The target is a WYL domain-containing protein from Cupriavidus.

Target sequence: MFRQHPVVPTDQSIELAGWLVMETELGERHLVGINLSRGSARVSSAIETLDASTMQVTTQTGHVYSLRGIGNVPMEAYLAWGLWCRNHAVLGWRDVTEEYETAMRAYLSGSDYLQ

Starting minibinder: MSRKERIRKKMKKYKKKLAESEDSPEDRVYYALLLLFLKLELRGIKYVEIELPNGKIVKGNLPKAQIEVAKAMTFEELKEFAEIIVEKLKKEEQ

In silico complex, binder last:
Amino acid sequence: MFRQHPVVPTDQSIELAGWLVMETELGERHLVGINLSRGSARVSSAIETLDASTMQVTTQTGHVYSLRGIGNVPMEAYLAWGLWCRNHAVLGWRDVTEEYETAMRAYLSGSDYLQ
Amino acid sequence: MSRKERIRKKMKKYKKKLAESEDSPEDRVYYALLLLFLKLELRGIKYVEIELPNGKIVKGNLPKAQIEVAKAMTFEELKEFAEIIVEKLKKEEQ
Repeated sequence: MFRQHPVVPTDQSIELAGWLVMETELGERHLVGINLSRGSARVSSAIETLDASTMQVTTQTGHVYSLRGIGNVPMEAYLAWGLWCRNHAVLGWRDVTEEYETAMRAYLSGSDYLQ
Repeated sequence: MSRKERIRKKMKKYKKKLAESEDSPEDRVYYALLLLFLKLELRGIKYVEIELPNGKIVKGNLPKAQIEVAKAMTFEELKEFAEIIVEKLKKEEQ
């Protein structure tokens, strides 16, 4: 018997495009991207889990993000991260997006293959 | 639509949002910074050296500079910088 995280319907998750993942000096990771329903940049609380079978990310505050697409990160996201870092006294960060893009590429490939 | 036309369309959108944000200093800061970097991108500038109101200098490609400018200032300094940007944008439209 396998225990899987339930898929959260798209209308109950935050759809995030133009996204990146940033790791702070404390080792916490945050999603940054464009909330498609609002058309505005968003920085998540700390990432807790990634479900690579759905590309849904659950964060510390309980929000679920559905990641959409790869690449083309807009300046809105970079500026939001900078302001978030200032507001939260983040001392250092690194871009770890490639780890999540690898999972996204596998997800998209697997989906096409299984049809 | 060309790349420059897309940038100009975004600038028009954010100028409108800036005008609507007089009661929100956080929004004014955000939209002013967006307009600064959209203007740099429109001019084809890929690497910048920006002197901030607090005397710090931010250097880097546009993504790095976007993060570092926002991070390098207190909110009061960001408000001052935003108004400098707004003033320059108004002068360019005259």

All structures and binding effects described here were predicted by computer, and none was measured in a laboratory.

## Candidate 1: position 33

We began with histidine in place of Leu33, a residue in the binder's second helix that rested against the target's Leu79. The candidate underperformed the starting design badly in silico, and the swap was dropped. No reliable bound arrangement emerged. A polar ring was probably a poor substitute where two leucines had met.

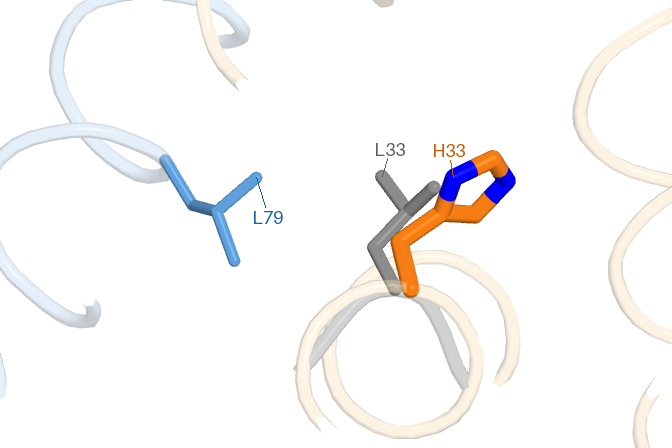
Histidine in place of Leu33, overlaid on the earlier pose near target Leu79, with the old side chain gray, the new one orange and the target's residues blue. Each close-up shows one of several predicted models, with close polar atoms joined by dashes; some don't hold up in repeat predictions, and the text doesn't count them.

## Candidate 2: positions 33, 37 and 67

Next came methionine in place of Leu33, arginine in place of Phe37 and leucine in place of Ile67. In the second helix, Leu33 touched target Leu79, and Phe37 touched target Met75 and Leu79. Ile67, in the third helix, met the target's Tyr78, Trp81 and Trp93.

This combination came out far behind in the prediction, without a dependable placement on the target. Arginine's charge beside greasy side chains was a plausible culprit, though any of the swaps could have contributed.

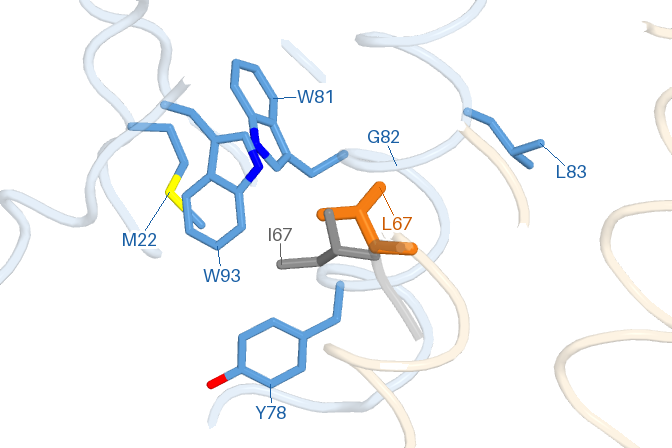
Leucine in place of Ile67, overlaid on the earlier pose among target Met22, Tyr78, Trp81, Gly82, Leu83 and Trp93.

## Candidate 3: positions 30 and 40

Both swaps here lay in the second helix: tryptophan in place of Tyr30 and phenylalanine in place of Leu40. Tyr30 hydrogen-bonded to the backbone of target Glu76 and leaned on target Leu83, while Leu40 had no lasting contact with the target.

The pair was predicted to strengthen binding, and this became the working design. Trp30 gave up the hydrogen bond but spread across the target's Ala41, Glu76, Leu79, Ala80 and Leu83. Binder Glu68 gained a hydrogen bond to target Trp93, while binder Tyr14 and Phe37 lost packing against target Glu76 and Leu79, respectively. The larger ring likely covered more nonpolar surface, although Phe40, still off the interface, may also have helped.

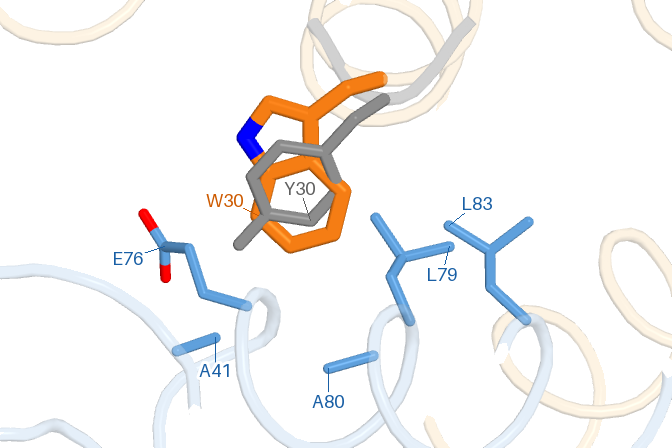
Tryptophan in place of Tyr30, with target Ala41, Glu76, Leu79, Ala80 and Leu83.

## Candidate 4: positions 39, 43 and 73

This candidate had arginine in place of Lys39, asparagine in place of Arg43 and leucine in place of Met73. The first two positions, in the second helix, made no consistent target contact, and Met73, in a loop, only grazed target Arg86.

It underperformed the working design in silico and was set aside. Leu73 grazed the same arginine and the others stayed clear, so the contacts offered no explanation.

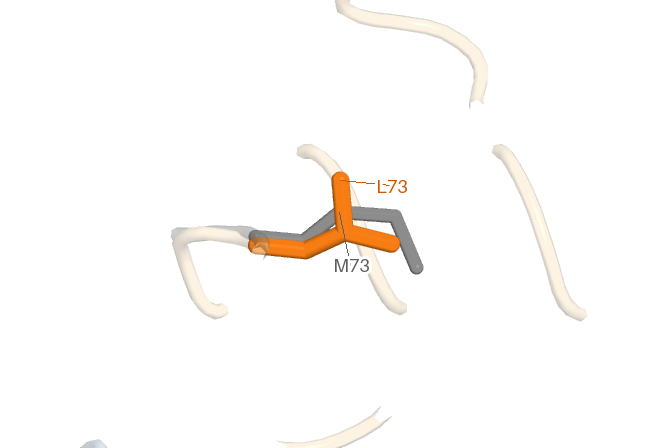
Leucine in place of Met73, with no target residue near enough to draw.

## Candidate 5: positions 34 and 37

Then came alanine in place of Leu34 and methionine in place of Phe37, both in the second helix. Leu34 lay against the target's Met75, Glu76 and Leu79, and Phe37 against its Met75.

Predicted binding weakened sharply, and the binder could not be placed with confidence. Shrinking the leucine while trading a rigid ring for a flexible chain may have hollowed out this hydrophobic patch.

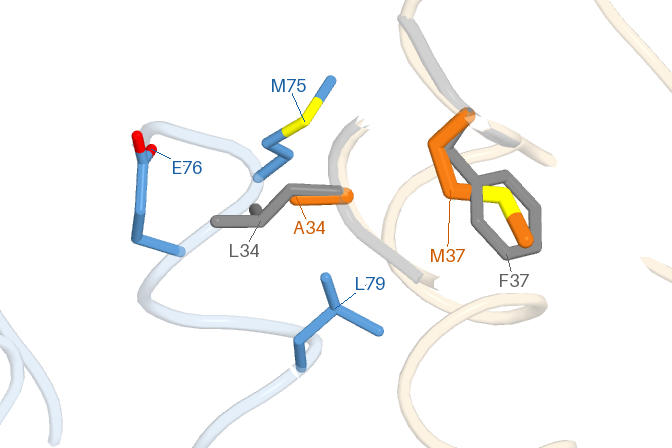
Alanine in place of Leu34 and methionine in place of Phe37, overlaid on the earlier pose near target Met75, Glu76 and Leu79.

## Candidate 6: positions 2, 66 and 81

Here the binder received lysine in place of Ser2, leucine in place of Gln66 and methionine in place of Phe81. Only Gln66, in the third helix, regularly touched the target, at Met75 and Tyr78.

The prediction put this candidate far behind. Leu66 kept those partners and added target Leu79, but the binder shifted: its Trp30 lost target Glu76, and its Phe37 and Leu38 lost target Met75. The second helix's losses may have outweighed the local gain.

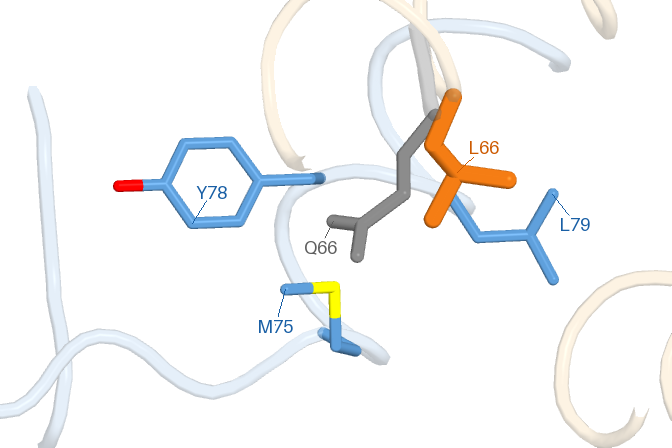
Leucine in place of Gln66, with target Met75, Tyr78 and Leu79.

## Candidate 7: position 66

Leucine in place of Gln66 was then tried alone, again replacing the side chain that lay on target Met75 and Tyr78. It underperformed heavily in silico, yielding no trustworthy complex, so the working design kept its glutamine. In this version of the binder, the swap sufficed for a large predicted loss, even though leucine looked chemically suited to those neighbors.

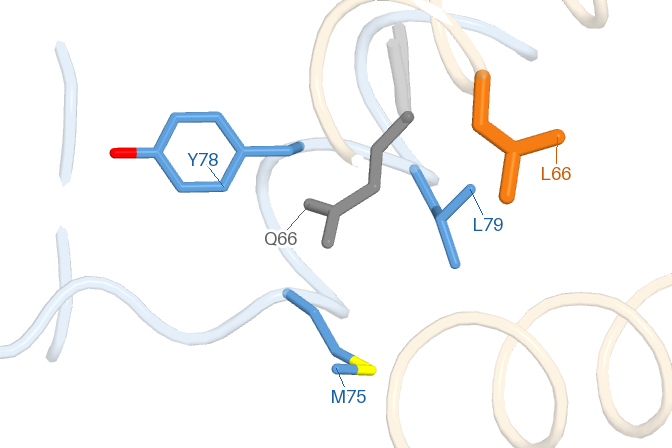
Leucine in place of Gln66, overlaid on the earlier pose near target Met75, Tyr78 and Leu79.

## Candidate 8: position 78

In the binder's fourth helix, arginine went in place of Leu78, which rested on the target's Arg86. The swap was predicted to weaken binding greatly, and no convincing bound structure was found. Leucine could lie along the hydrocarbon stem of the target's arginine, whereas another positive charge probably repelled it.

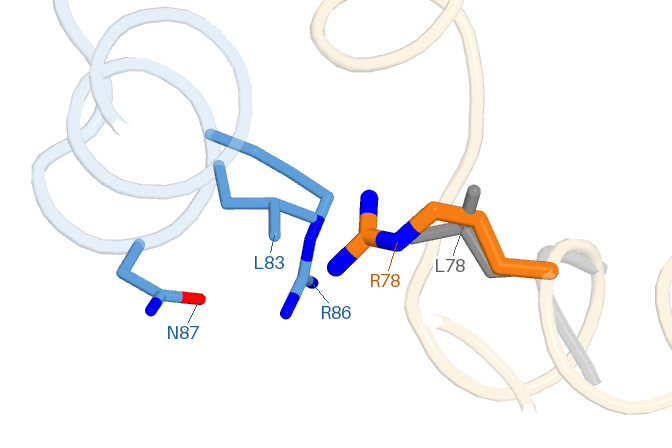
Arginine in place of binder Leu78, overlaid on the earlier pose near target Leu83, Arg86 and Asn87.

## Candidate 9: position 57

This swap put tryptophan in place of Ile57, on the binder's second strand and without a regular partner on the target. It outperformed the working design in silico and was carried forward.

Trp57 stayed off the interface too, but binder Lys71 gained contact with target Gly82. The effect was presumably indirect, perhaps a change in how the binder's own fold supported its helices.

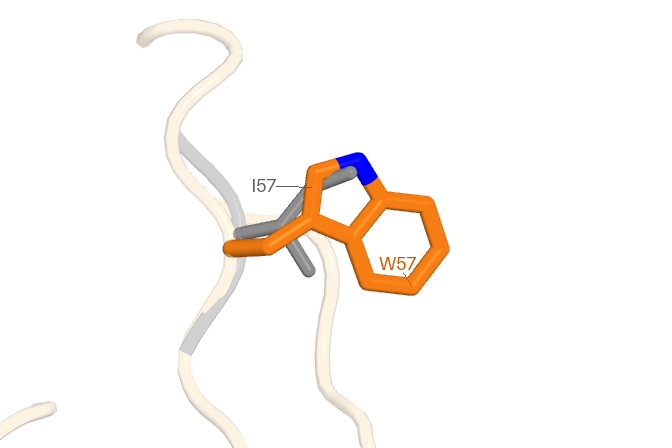
Tryptophan in place of Ile57, with no target residue close enough to show.

## Candidate 10: positions 38, 63 and 70

The swaps were isoleucine in place of Leu38, tyrosine in place of Pro63 and serine in place of Ala70. Leu38, in the second helix, touched target Met75. In the third helix, Pro63 met target Tyr78, and Ala70 sat against target Gly82 and Leu83.

The candidate came out far behind in the prediction. Each new residue kept its predecessor's partners, leaving the cause unclear. One possibility was that serine's hydroxyl fitted poorly in a tight, nonpolar spot.

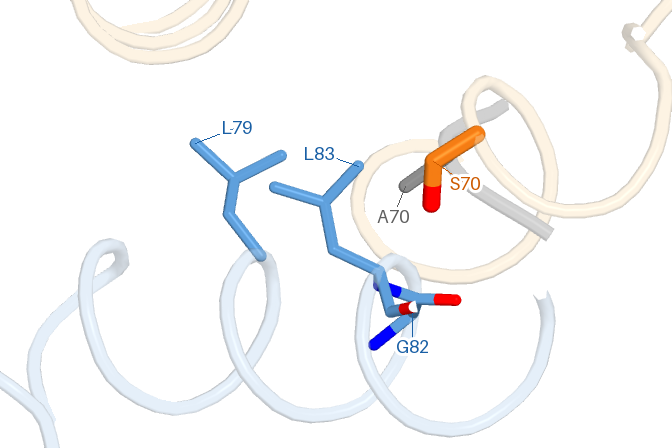
Serine in place of Ala70, with target Leu79, Gly82 and Leu83.

## Candidate 11: positions 37 and 66

Now glutamine stood in place of Phe37 and arginine in place of Gln66. At this stage both old residues touched target Met75 and Leu79, and Gln66 also reached target Tyr78.

In silico, the pair underperformed by a wide margin, with no well-defined docking. Adding polarity and charge around the target's methionine and leucine likely made that surface costly to bury.

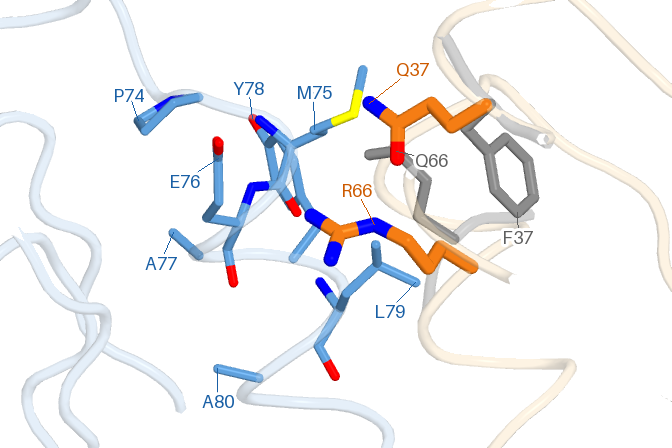
Arginine in place of Gln66 and glutamine in place of Phe37, overlaid on the earlier pose along target residues Pro74 through Ala80.

## Candidate 12: positions 63, 70 and 78

This binder carried glutamine in place of Pro63, leucine in place of Ala70 and phenylalanine in place of Leu78. The old residues touched, respectively, the target's Tyr78, its Gly82 and Leu83, and its Arg86.

Much weaker binding was predicted, and the placement was uncertain. All three side chains had grown, so crowding was plausible, especially where the small alanine had allowed a close approach to the target's glycine.

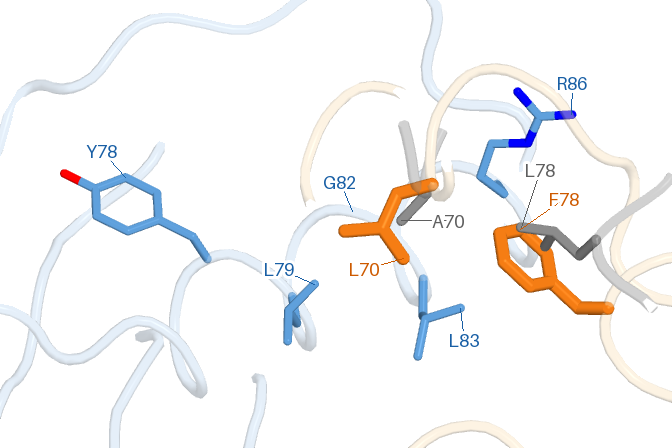
Leucine in place of Ala70 and phenylalanine in place of binder Leu78, with target Tyr78, Leu79, Gly82, Leu83 and Arg86.

## Candidate 13: position 66

Leucine in place of Gln66 returned, now in the binder carrying Trp57, where the glutamine touched target Met75, Tyr78 and Leu79. This time it came out ahead in the prediction and joined the working design.

Leu66 held target Met75 and Leu79 but released Tyr78. Binder Phe37, Leu38 and Glu41 lost target Met75, while binder Leu62 picked it up. Binder Tyr14 regained target Glu76, and binder Lys71 reached target Leu91. Only Trp57 distinguished this candidate from the seventh, which suggested that leucine suited this greasy patch only when the surrounding fold could accommodate it.

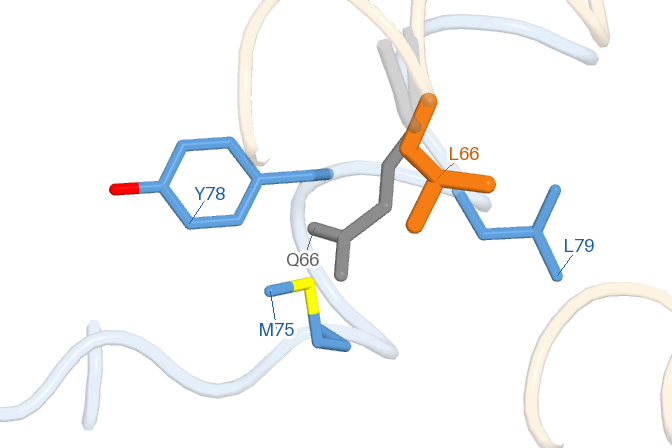
Leucine in place of Gln66, beside target Met75, Tyr78 and Leu79.

## Candidate 14: positions 30, 66 and 74

Next were phenylalanine in place of Trp30, isoleucine in place of Leu66 and serine in place of Thr74. Trp30 covered the target's Ala41, Glu76, Leu79, Ala80 and Leu83, Leu66 touched its Met75 and Leu79, and Thr74, in a loop, brushed its Arg86.

Together they were predicted to weaken binding severely. The binder moved, Phe30 and Ser74 had no persistent partners, and Ile66 kept only target Leu79. Binder Leu34 lost target Leu79, and binder Leu62 lost target Met75. The smaller ring may have removed an anchor, but it was not tested alone.

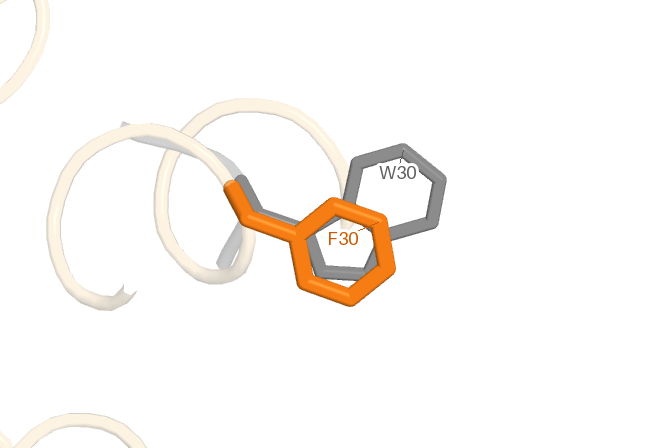
Phenylalanine in place of Trp30, with the old binder overlaid on the new pose and no target residue near enough to draw.

## Candidate 15: positions 3, 43 and 49

This candidate combined glutamate in place of Arg3 in the first helix, asparagine in place of Arg43 in the second, and proline in place of Glu49 in the first strand. None of the old residues consistently touched the target.

It outperformed the working design in silico, and all three swaps were kept. The new residues also stayed off the interface, while binder Lys71 traded target Leu91 for Trp93. That small change hardly explained the gain, and since Asn43 had also appeared in the fourth candidate, its own value remained unknown.

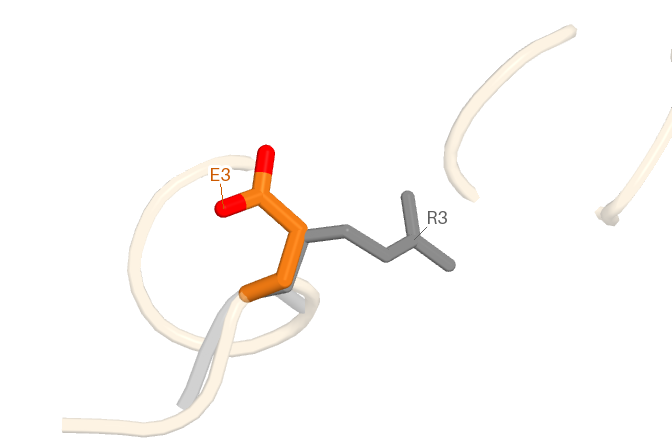
Glutamate in place of Arg3, with no target residue close enough to appear.

## Candidate 16: position 24

Asparagine went in place of Ser24, a binder loop residue with no sustained target contact. The prediction came out about level, so serine stayed. Asn24 did not engage the target either, as might be expected of a mild polar exchange away from the interface.

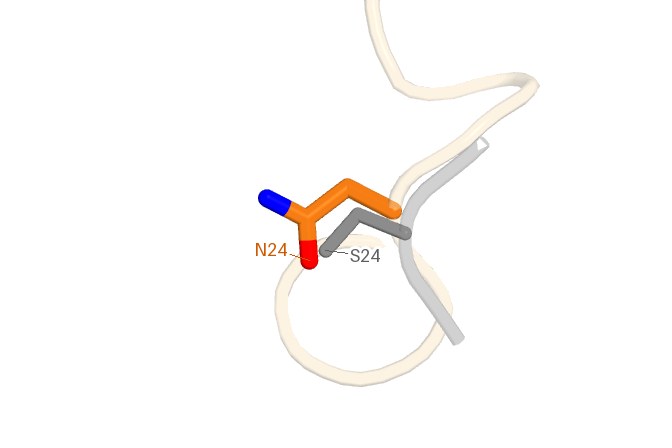
Asparagine in place of Ser24, with no target residue within drawing range.

## What the target wants

The best design was candidate 15, carrying Glu3, Trp30, Phe40, Asn43, Pro49, Trp57 and Leu66. It came out far ahead of the start in the prediction, with a confidently modelled interface.

Final sequence: MSEKERIRKKMKKYKKKLAESEDSPEDRVWYALLLLFLKFELNGIKYVPIELPNGKWVKGNLPKALIEVAKAMTFEELKEFAEIIVEKLKKEEQ

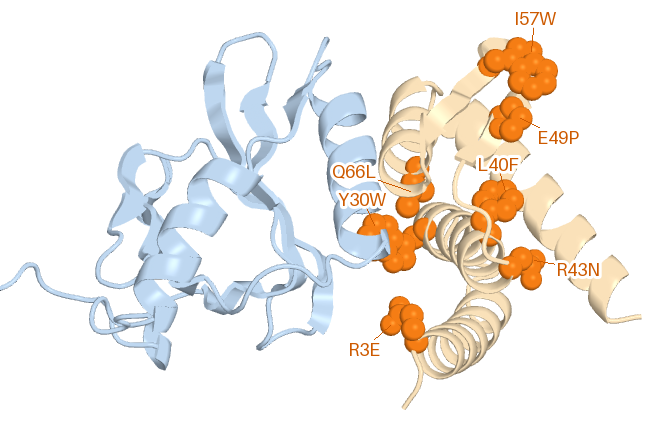
The whole final complex, with the target pale blue, the binder pale orange and the side chains that differ from the start as orange spheres.

The predictions favored hydrophobic cover for the target helix running from Met75 to Arg86. From the binder's second helix, that meant a broad aromatic ring at 30 and leucines at 33 and 34, converging on target Leu79. From the third, it meant Leu62 and Leu66 on target Met75, Pro63 on target Tyr78, Ile67 among the target's aromatic rings, and a small alanine at 70 against target Gly82 and Leu83. Binder Leu78 supplied an uncharged partner for target Arg86. Many of these positions were changed only in groups or never, so their individual requirements remained inferences.

Polar contacts lined the edges of the model. Binder Lys10 formed a salt bridge and Tyr14 a hydrogen bond with target Glu76, while binder Glu68 and Lys71 hydrogen-bonded to target Trp93 and the backbone of target Val90, respectively.

The predictions disfavored histidine at binder position 33 and arginine at 78, as well as combinations that put polarity or charge at 37, charge at 66, less bulk at 30 or 34, or larger residues at 63 and 70. They also favored attention to the fold behind the interface: leucine at 66 was predicted to help only once Trp57 was present.